The target is a type II toxin-antitoxin system RelE/ParE family toxin from Brevundimonas, possibly a single domain of it.

Target sequence: MKVIVTPVAQADLRRLGQFLVAKSPRAARRAVNLIEEALISLQEMPDRTPIREDGIRELMVRFGAGGYVARYRVMADHVIVLRIFHMREDR

Starting nanobody, numbered sequentially along the chain: QVQLQESGGGLVQPGGSLRLSCAASGTSFSPFLNGWYRQAPGKERELVASIIGRRLTNYAESVEGRFTISRDNVKNTLYLQMNSLKPEDTAMYYCRDAVYDSWGQGTQVTVSS

In silico complex, binder last:
Amino acid sequence: MKVIVTPVAQADLRRLGQFLVAKSPRAARRAVNLIEEALISLQEMPDRTPIREDGIRELMVRFGAGGYVARYRVMADHVIVLRIFHMREDR
Amino acid sequence: QVQLQESGGGLVQPGGSLRLSCAASGTSFSPFLNGWYRQAPGKERELVASIIGRRLTNYAESVEGRFTISRDNVKNTLYLQMNSLKPEDTAMYYCRDAVYDSWGQGTQVTVSS
């Protein structure tokens, strides 16, 4: 099942990336690897997470003491990633 | 600051192929979001393809199945393989590192008989 990242979610990644590279390029590389791997995992069994509301699901990505959340929706032949944010943002 | 330089554009017949390259210098590409955009005369610049990390790719519907974005972290280069080219693909193509907000100067692709 294909995973599509929306323009809004790509803008989220831009914002997260800017924050991370300013603090630590090494941490930024680790974070993107974890996020990428997690999003790619949605190609299989994307409905393994509970539905939060209006068909939206959340995938948790642990990183250190916190992590990231990917909000997504499962469509007939693909997955759409809607938002990506740090857990403390909880958007 | 990352400095970006595109290459590989040119004139090609419909149905042909081109491979665009974007070399980064000054520093490496950011590990996050990089992409290719294009702008035809009189039109707005549009996203063609983007890549997150090394494997998670997204494409404009008009190029899906024909174009492939990839990156080579050793060569510090972003690629766009363009197959089955159509006259509507004629445009100036730009490489971007979205995290550093950096753009290349562009390379012209012209698809014409």
């Amino acid at each position: 099942m294909k995973v599509i990242v929306t323009p809004v979610a790509q803008a989220d990644l831009r914002r997260l990336g800017q924050f991370l590279v300013a603090k630590s390029p090494r941490a930024a590389r680790r974070a993107v690897n974890l996020i990428e791997e997690a999003l790619i995992s949605l190609q299989e069994m994307p409905d393994r997470t509970p539905i939060r509301e209006d068909g939206i699901r959340e995938l948790m990505v642990r990183f250190g003491a916190g992590g990231y959340v990917a909000r997504y929706r499962v469509m007939a032949d693909h997955v759409i990633v809607l938002r990506i944010f740090h857990m403390r943002e909880d958007r | 600051q990352v400095q970006l330089q595109e290459s590989g554009g040119g004139l090609v017949q419909p149905g042909g192929s081109l491979r665009l390259s974007c070399a980064a210098s000054g520093t490496s590409f950011s590990p996050f979001l990089n992409g290719w955009y294009r702008q035809a005369p009189g039109k707005e610049r549009e996203l063609v393809a983007s890549i997150i990390g090394r494997r998670l790719t997204n494409y404009a519907e008009s190029v899906e199945g024909r174009f492939t974005i990839s990156r080579d972290n050793v060569k510090n280069t972003l690629y766009l393989q363009m197959n089955s080219l159509k006259p509507e693909d004629t445009a100036m193509y730009y490489c971007r590192d979205a995290v550093y907000d950096s753009w290349g100067q562009g390379t012209q692709v012209t698809v014409s008989s």

All structures and binding effects described here are predictions from computer models, not measurements.

The first replacement, I52->L in the binder's CDR2, is predicted to leave the nanobody about as potent at binding the target as before. The isoleucine rests against target V5 and L13. Leucine keeps L13 but trades V5 for V32, while binder L33 also reaches L13. Exchanging one hydrophobic neighbor for another appears to be an even trade, and the starting design remains the current lead.

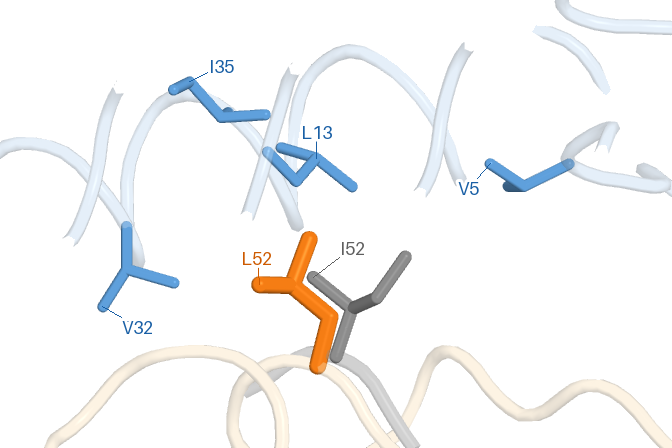
I52->L beside target V5, L13, V32 and I35, with the old side chain in gray, the new one in orange and target residues in blue. Each close-up shows one of several predicted models, with close polar atoms joined by dashes; the text counts only contacts that most of the models share.

Once N58->W is introduced in CDR2, the modeled interaction strengthens. The asparagine lies against target V5 and hydrogen-bonds to its backbone, whereas tryptophan lies against P7 and Q10 on the adjoining helix. Binder L56 also loses V5 and picks up target E36 and I40. A broad aromatic face suits a proline ring, which may more than repay the lost hydrogen bond. This variant becomes the current lead.

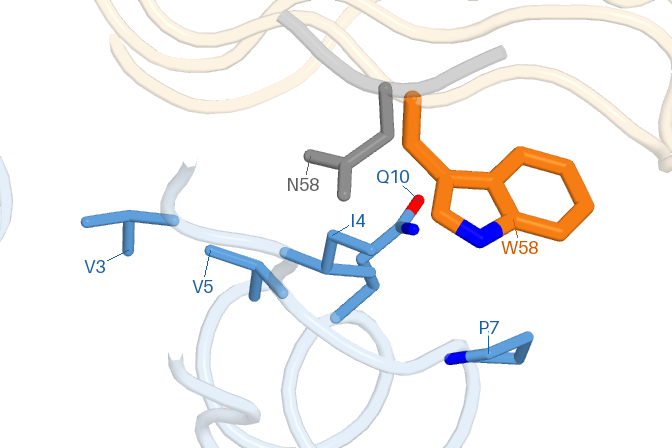
N58->W with target V3, I4, V5, P7 and Q10.

With F32->W in CDR1, the binder is predicted to hold the target more tightly. Phenylalanine already sits among target L13, G17, L20, A28 and V32, a largely nonpolar patch spanning two helices. Tryptophan keeps these neighbors, extends to L16 and I35, and hydrogen-bonds to the backbone of A28. Fuller filling of the site, together with a partner for the indole NH, probably explains the gain, even though binder V99 loses its backbone hydrogen bond to target Q18. W32 joins W58 in the current lead.

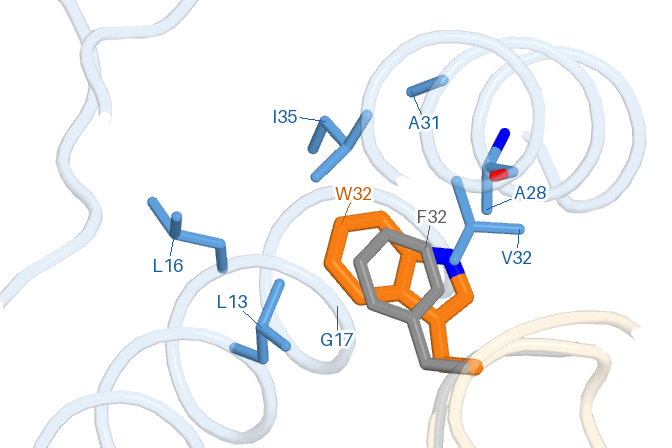
F32->W with target L13, L16, G17, A28, A31, V32 and I35.

Introducing W58->N, which returns this binder position to its original residue, lowers the predicted affinity. Asparagine recovers its contact and backbone hydrogen bond with target V5, but the tryptophan's contacts with P7 and Q10 disappear. The preference for tryptophan therefore holds with W32 present too, and the current lead keeps W58.

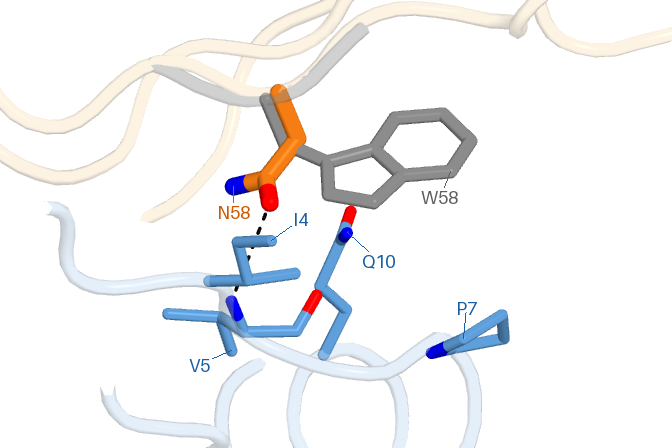
W58->N with target I4, V5, P7 and Q10.

The modeled complex suggests that A98->D in CDR3 makes little difference to binding. In the current lead, the alanine touches target R14 and makes a backbone hydrogen bond with Q18. Aspartate preserves both and adds a salt bridge to R14, and binder R96 also comes into contact with that arginine. The cost of stripping water from the charges, or the closeness of the two arginines, may cancel the benefit of the new pair. A98 stays.

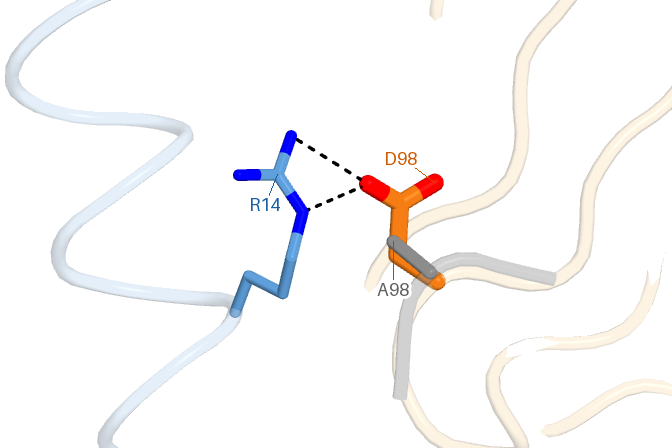
A98->D with target R14.

For R54->K in CDR2, the computed binding is essentially unchanged. Both residues make a backbone hydrogen bond with target E36, while elsewhere binder W58 loses touch with target Q10. An interaction made through the main chain should be largely indifferent to which long, positive side chain is attached. The current lead retains R54.

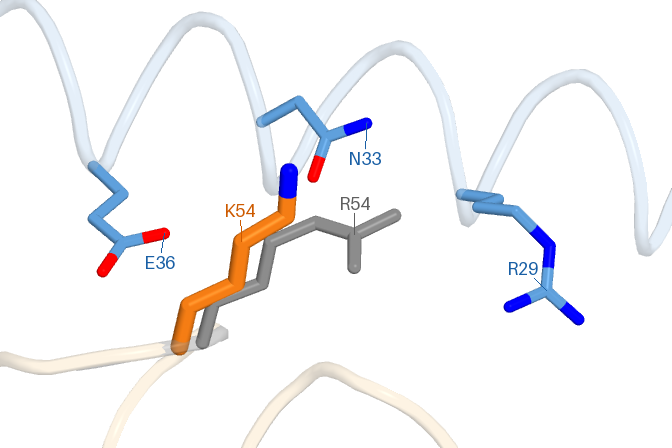
R54->K with target R29, N33 and E36.

S50->D, at the base of CDR2, renders the binder far less potent at binding the target in the prediction. The serine hydrogen-bonds to target Q10, and aspartate still touches that glutamine but no longer makes the bond. A small, neutral hydroxyl has given way to a charged group that is costly to enclose without a partner, which plausibly accounts for the large loss. S50 is kept.

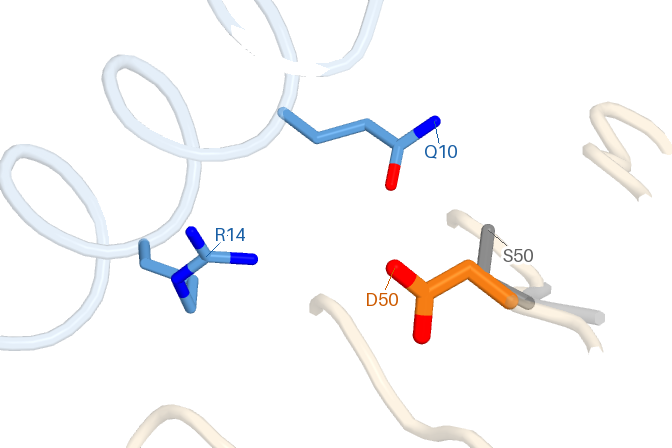
S50->D with target Q10 and R14.

Once S50->E is introduced at the same position, the predicted interaction weakens sharply. The longer glutamate reaches target R14 and forms a salt bridge, but the hydrogen bond to Q10 is gone. Binder L33 shifts from target Q10 to L13, and binder V99 loses contact with target Q18. Since both acids fare badly, with or without a salt bridge, the site seems to need a small, uncharged partner for Q10. Serine remains in the current lead.

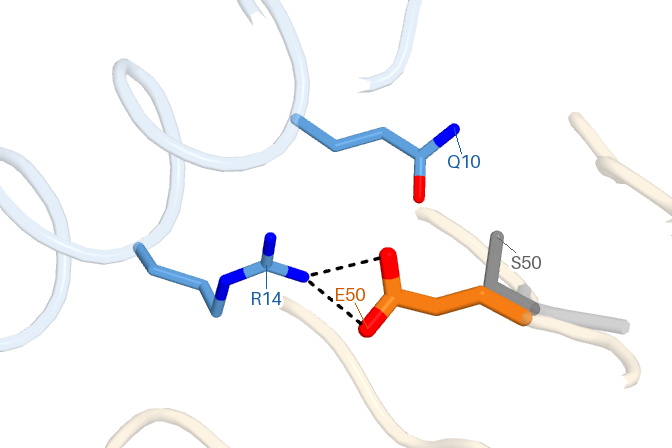
S50->E with target Q10 and R14.

With P31->I in CDR1, the nanobody is expected to bind more tightly. Proline contacts target R29 and V32, while isoleucine contacts only V32. Binder L56 also loses a backbone hydrogen bond to target E36, and binder W58 loses its contact with target Q10, so the contacts do not explain the gain. Removing the proline might let the loop settle better around neighboring W32, but that is conjecture. This variant becomes the current lead, carrying I31, W32 and W58.

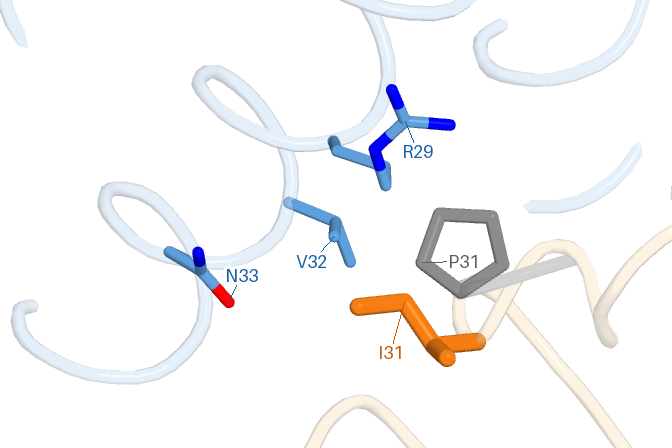
P31->I with target R29, V32 and N33.

Introducing V99->A in CDR3 leaves the predicted affinity about where it was. Valine lies along a target helix at G17, Q18 and V21. Alanine keeps G17 and V21 but gives up Q18, and binder W32 loses a contact with target A31. A methyl group apparently covers enough of this surface, where the glycine allows a close approach. With nothing gained, V99 stays.

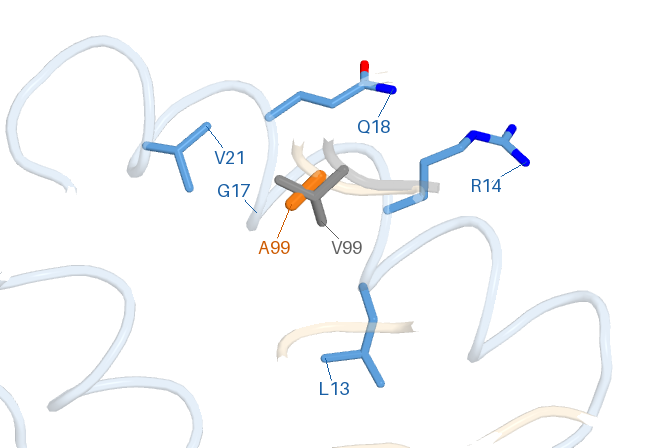
V99->A with target L13, R14, G17, Q18 and V21.

The modeled complex suggests that W58->L loosens binding relative to the current lead. Tryptophan now contacts just target P7, whereas leucine leaves it for I4, V5 and Q10. The hydrogen bonds from binder S50 to target Q10 and from binder A98 to target Q18 are lost, as is binder L56's contact with target E36. Leucine and asparagine both miss P7 and both fall short of tryptophan, which points to the large ring against the proline mattering more than hydrophobicity alone. W58 is retained.

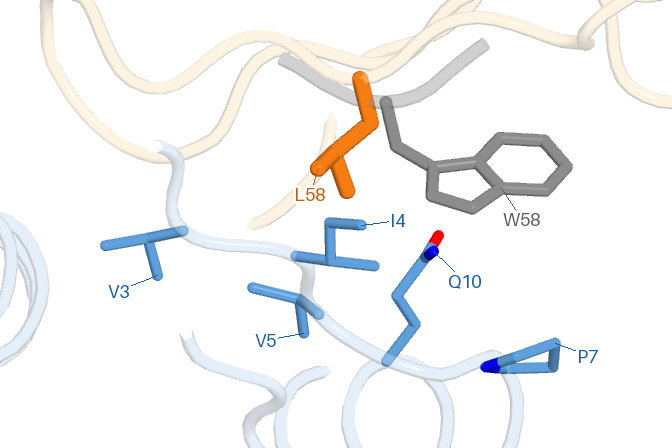
W58->L with target V3, I4, V5, P7 and Q10.

For D101->F in CDR3, the computed binding is much weaker. The aspartate only grazes target Q18 in the current lead, although it forms a salt bridge with R14 in the starting design. Phenylalanine makes fuller contact with Q18, and binder L56 loses target E36. These small changes do not explain so large a drop. The negative charge may help offset the nearby target R14 and binder R96, or the aspartate may support the loop's shape. D101 stays.

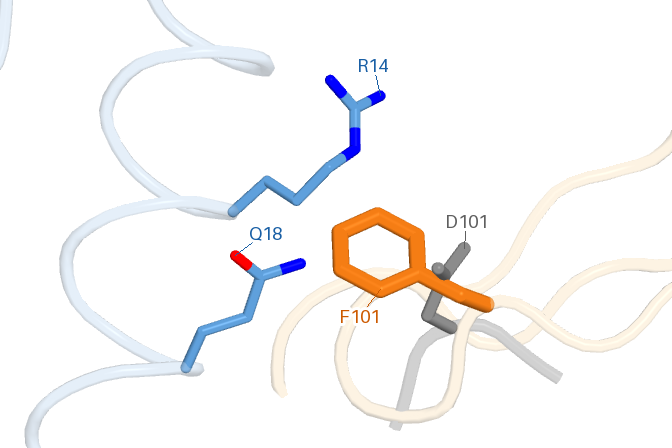
D101->F with target R14 and Q18.

Y100->F, also in CDR3, is predicted to make the binder neither more nor less potent at binding the target. Either ring leans on target V21, and no other contact changes. The tyrosine hydroxyl therefore seems dispensable, with the ring supplying the nonpolar contact. The current lead keeps Y100.

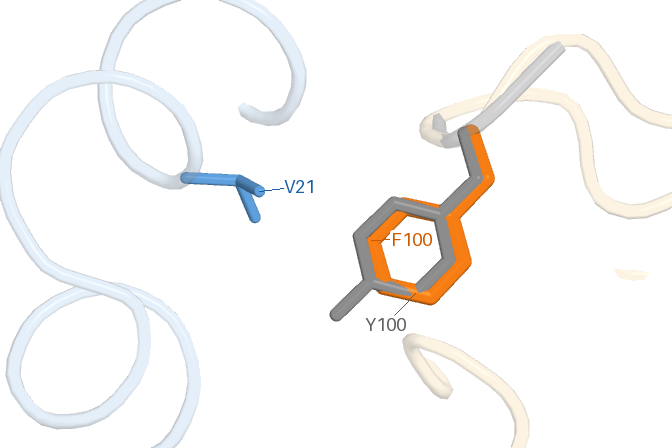
Y100->F with target V21.

Once R54->Q is introduced, the modeled interaction persists much as before. The backbone hydrogen bond with target E36 survives, binder R55 gains a salt bridge to that glutamate, and binder L56 reaches target V3. Arginine, lysine and glutamine all behave alike here, suggesting that position 54 contributes through its main chain and needs no positive charge. R54 is left in place.

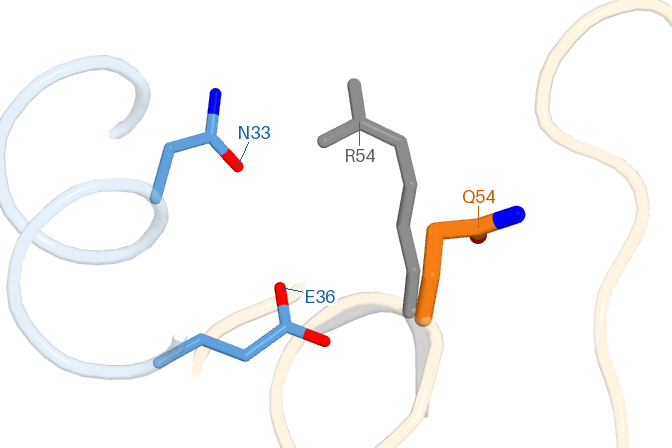
R54->Q with target N33 and E36.

With W32->Y, the binder is predicted to hold the target far more loosely. Tryptophan nestles among target L13, L16, G17, A28, A31, V32 and I35 and hydrogen-bonds to the A28 backbone. Tyrosine abandons all of these and touches only R29. Binder I31 loses target V32 and binder V99 loses target Q18, though binder L33 gains target R14. Because phenylalanine does occupy this pocket, the likely problem is the hydroxyl, which would be poorly accommodated among the nonpolar side chains. W32 remains.

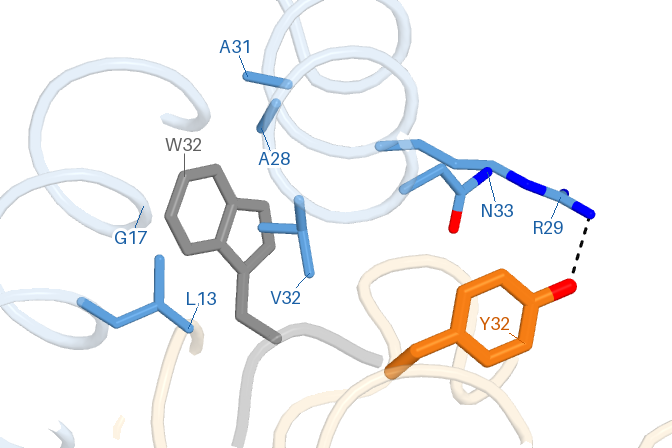
W32->Y with target L13, G17, A28, R29, A31, V32 and N33.

Introducing V99->H greatly decreases the predicted affinity. Histidine keeps the valine's contacts with target G17 and V21 and adds a hydrogen bond to the G17 backbone, but it loses Q18, and binder Y100 loses target V21. Alanine also gives up Q18 without penalty, so that loss is unlikely to be the cause. More probably, the bulkier, polar ring fits poorly against the helix and displaces its neighbor. The current lead keeps V99.

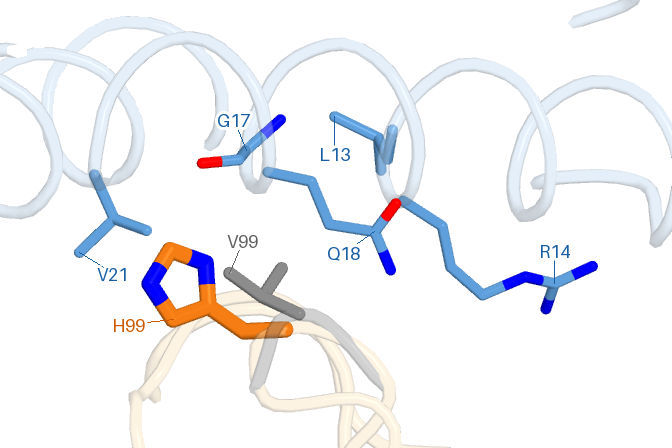
V99->H with target L13, R14, G17, Q18 and V21.

The modeled complex suggests that G53->M in CDR2 does not appreciably change binding. Glycine merely brushes target V32 and E36, while methionine fits against L13, V32, I35 and E36. Binder W32, I52 and R54 gain contacts with target L20, Q10 and V32, respectively, but binder I31, I52 and Y100 lose V32, L13 and V21. The methionine seems to redistribute contacts, partly taking over surface that its neighbors already cover. G53 stays.

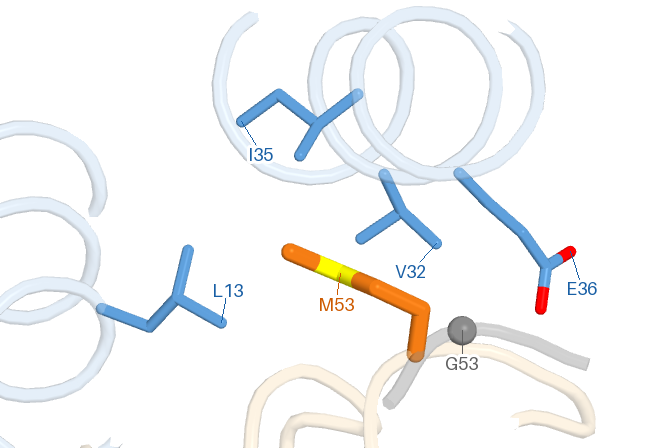
G53->M with target L13, V32, I35 and E36.

The best design overall combines P31->I, F32->W and N58->W. It is predicted to bind far better than the starting nanobody, and its interface is modeled with confidence.

Final sequence: QVQLQESGGGLVQPGGSLRLSCAASGTSFSIWLNGWYRQAPGKERELVASIIGRRLTWYAESVEGRFTISRDNVKNTLYLQMNSLKPEDTAMYYCRDAVYDSWGQGTQVTVSS

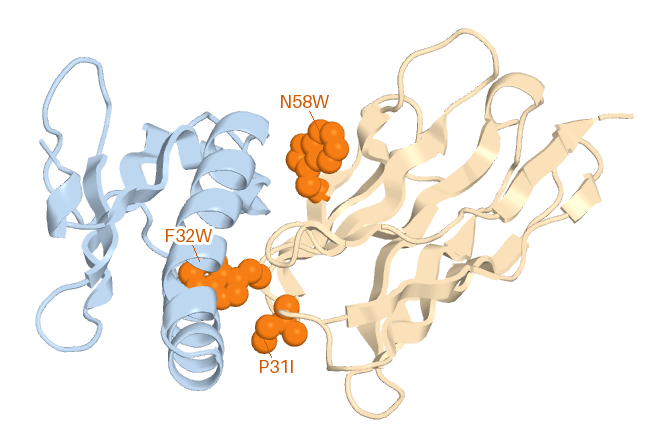
The whole final complex, with the target in pale blue, the binder in pale orange and the side chains that differ from the start as orange spheres.

Against this target, the predictions favor a tryptophan at binder position 32, filling the nonpolar pocket around target L13, L16, V32 and I35 and hydrogen-bonding to the A28 backbone. They favor a second tryptophan at 58 against target P7, a small neutral serine at 50 bonded to target Q10, and isoleucine over proline at 31 beside target V32. In CDR3 they favor a small nonpolar residue at 99 against target G17 and V21, and keeping the aspartate at 101. Binder positions 52, 53, 54, 98 and 100 tolerate the replacements tried, without benefit.

The predictions argue against tyrosine at 32, acids at 50, asparagine or leucine at 58, histidine at 99 and phenylalanine at 101. Neither new salt bridge to target R14 improves predicted binding, so the models favor well-fitted nonpolar surface and a preserved hydrogen bond to Q10 over added charge pairs.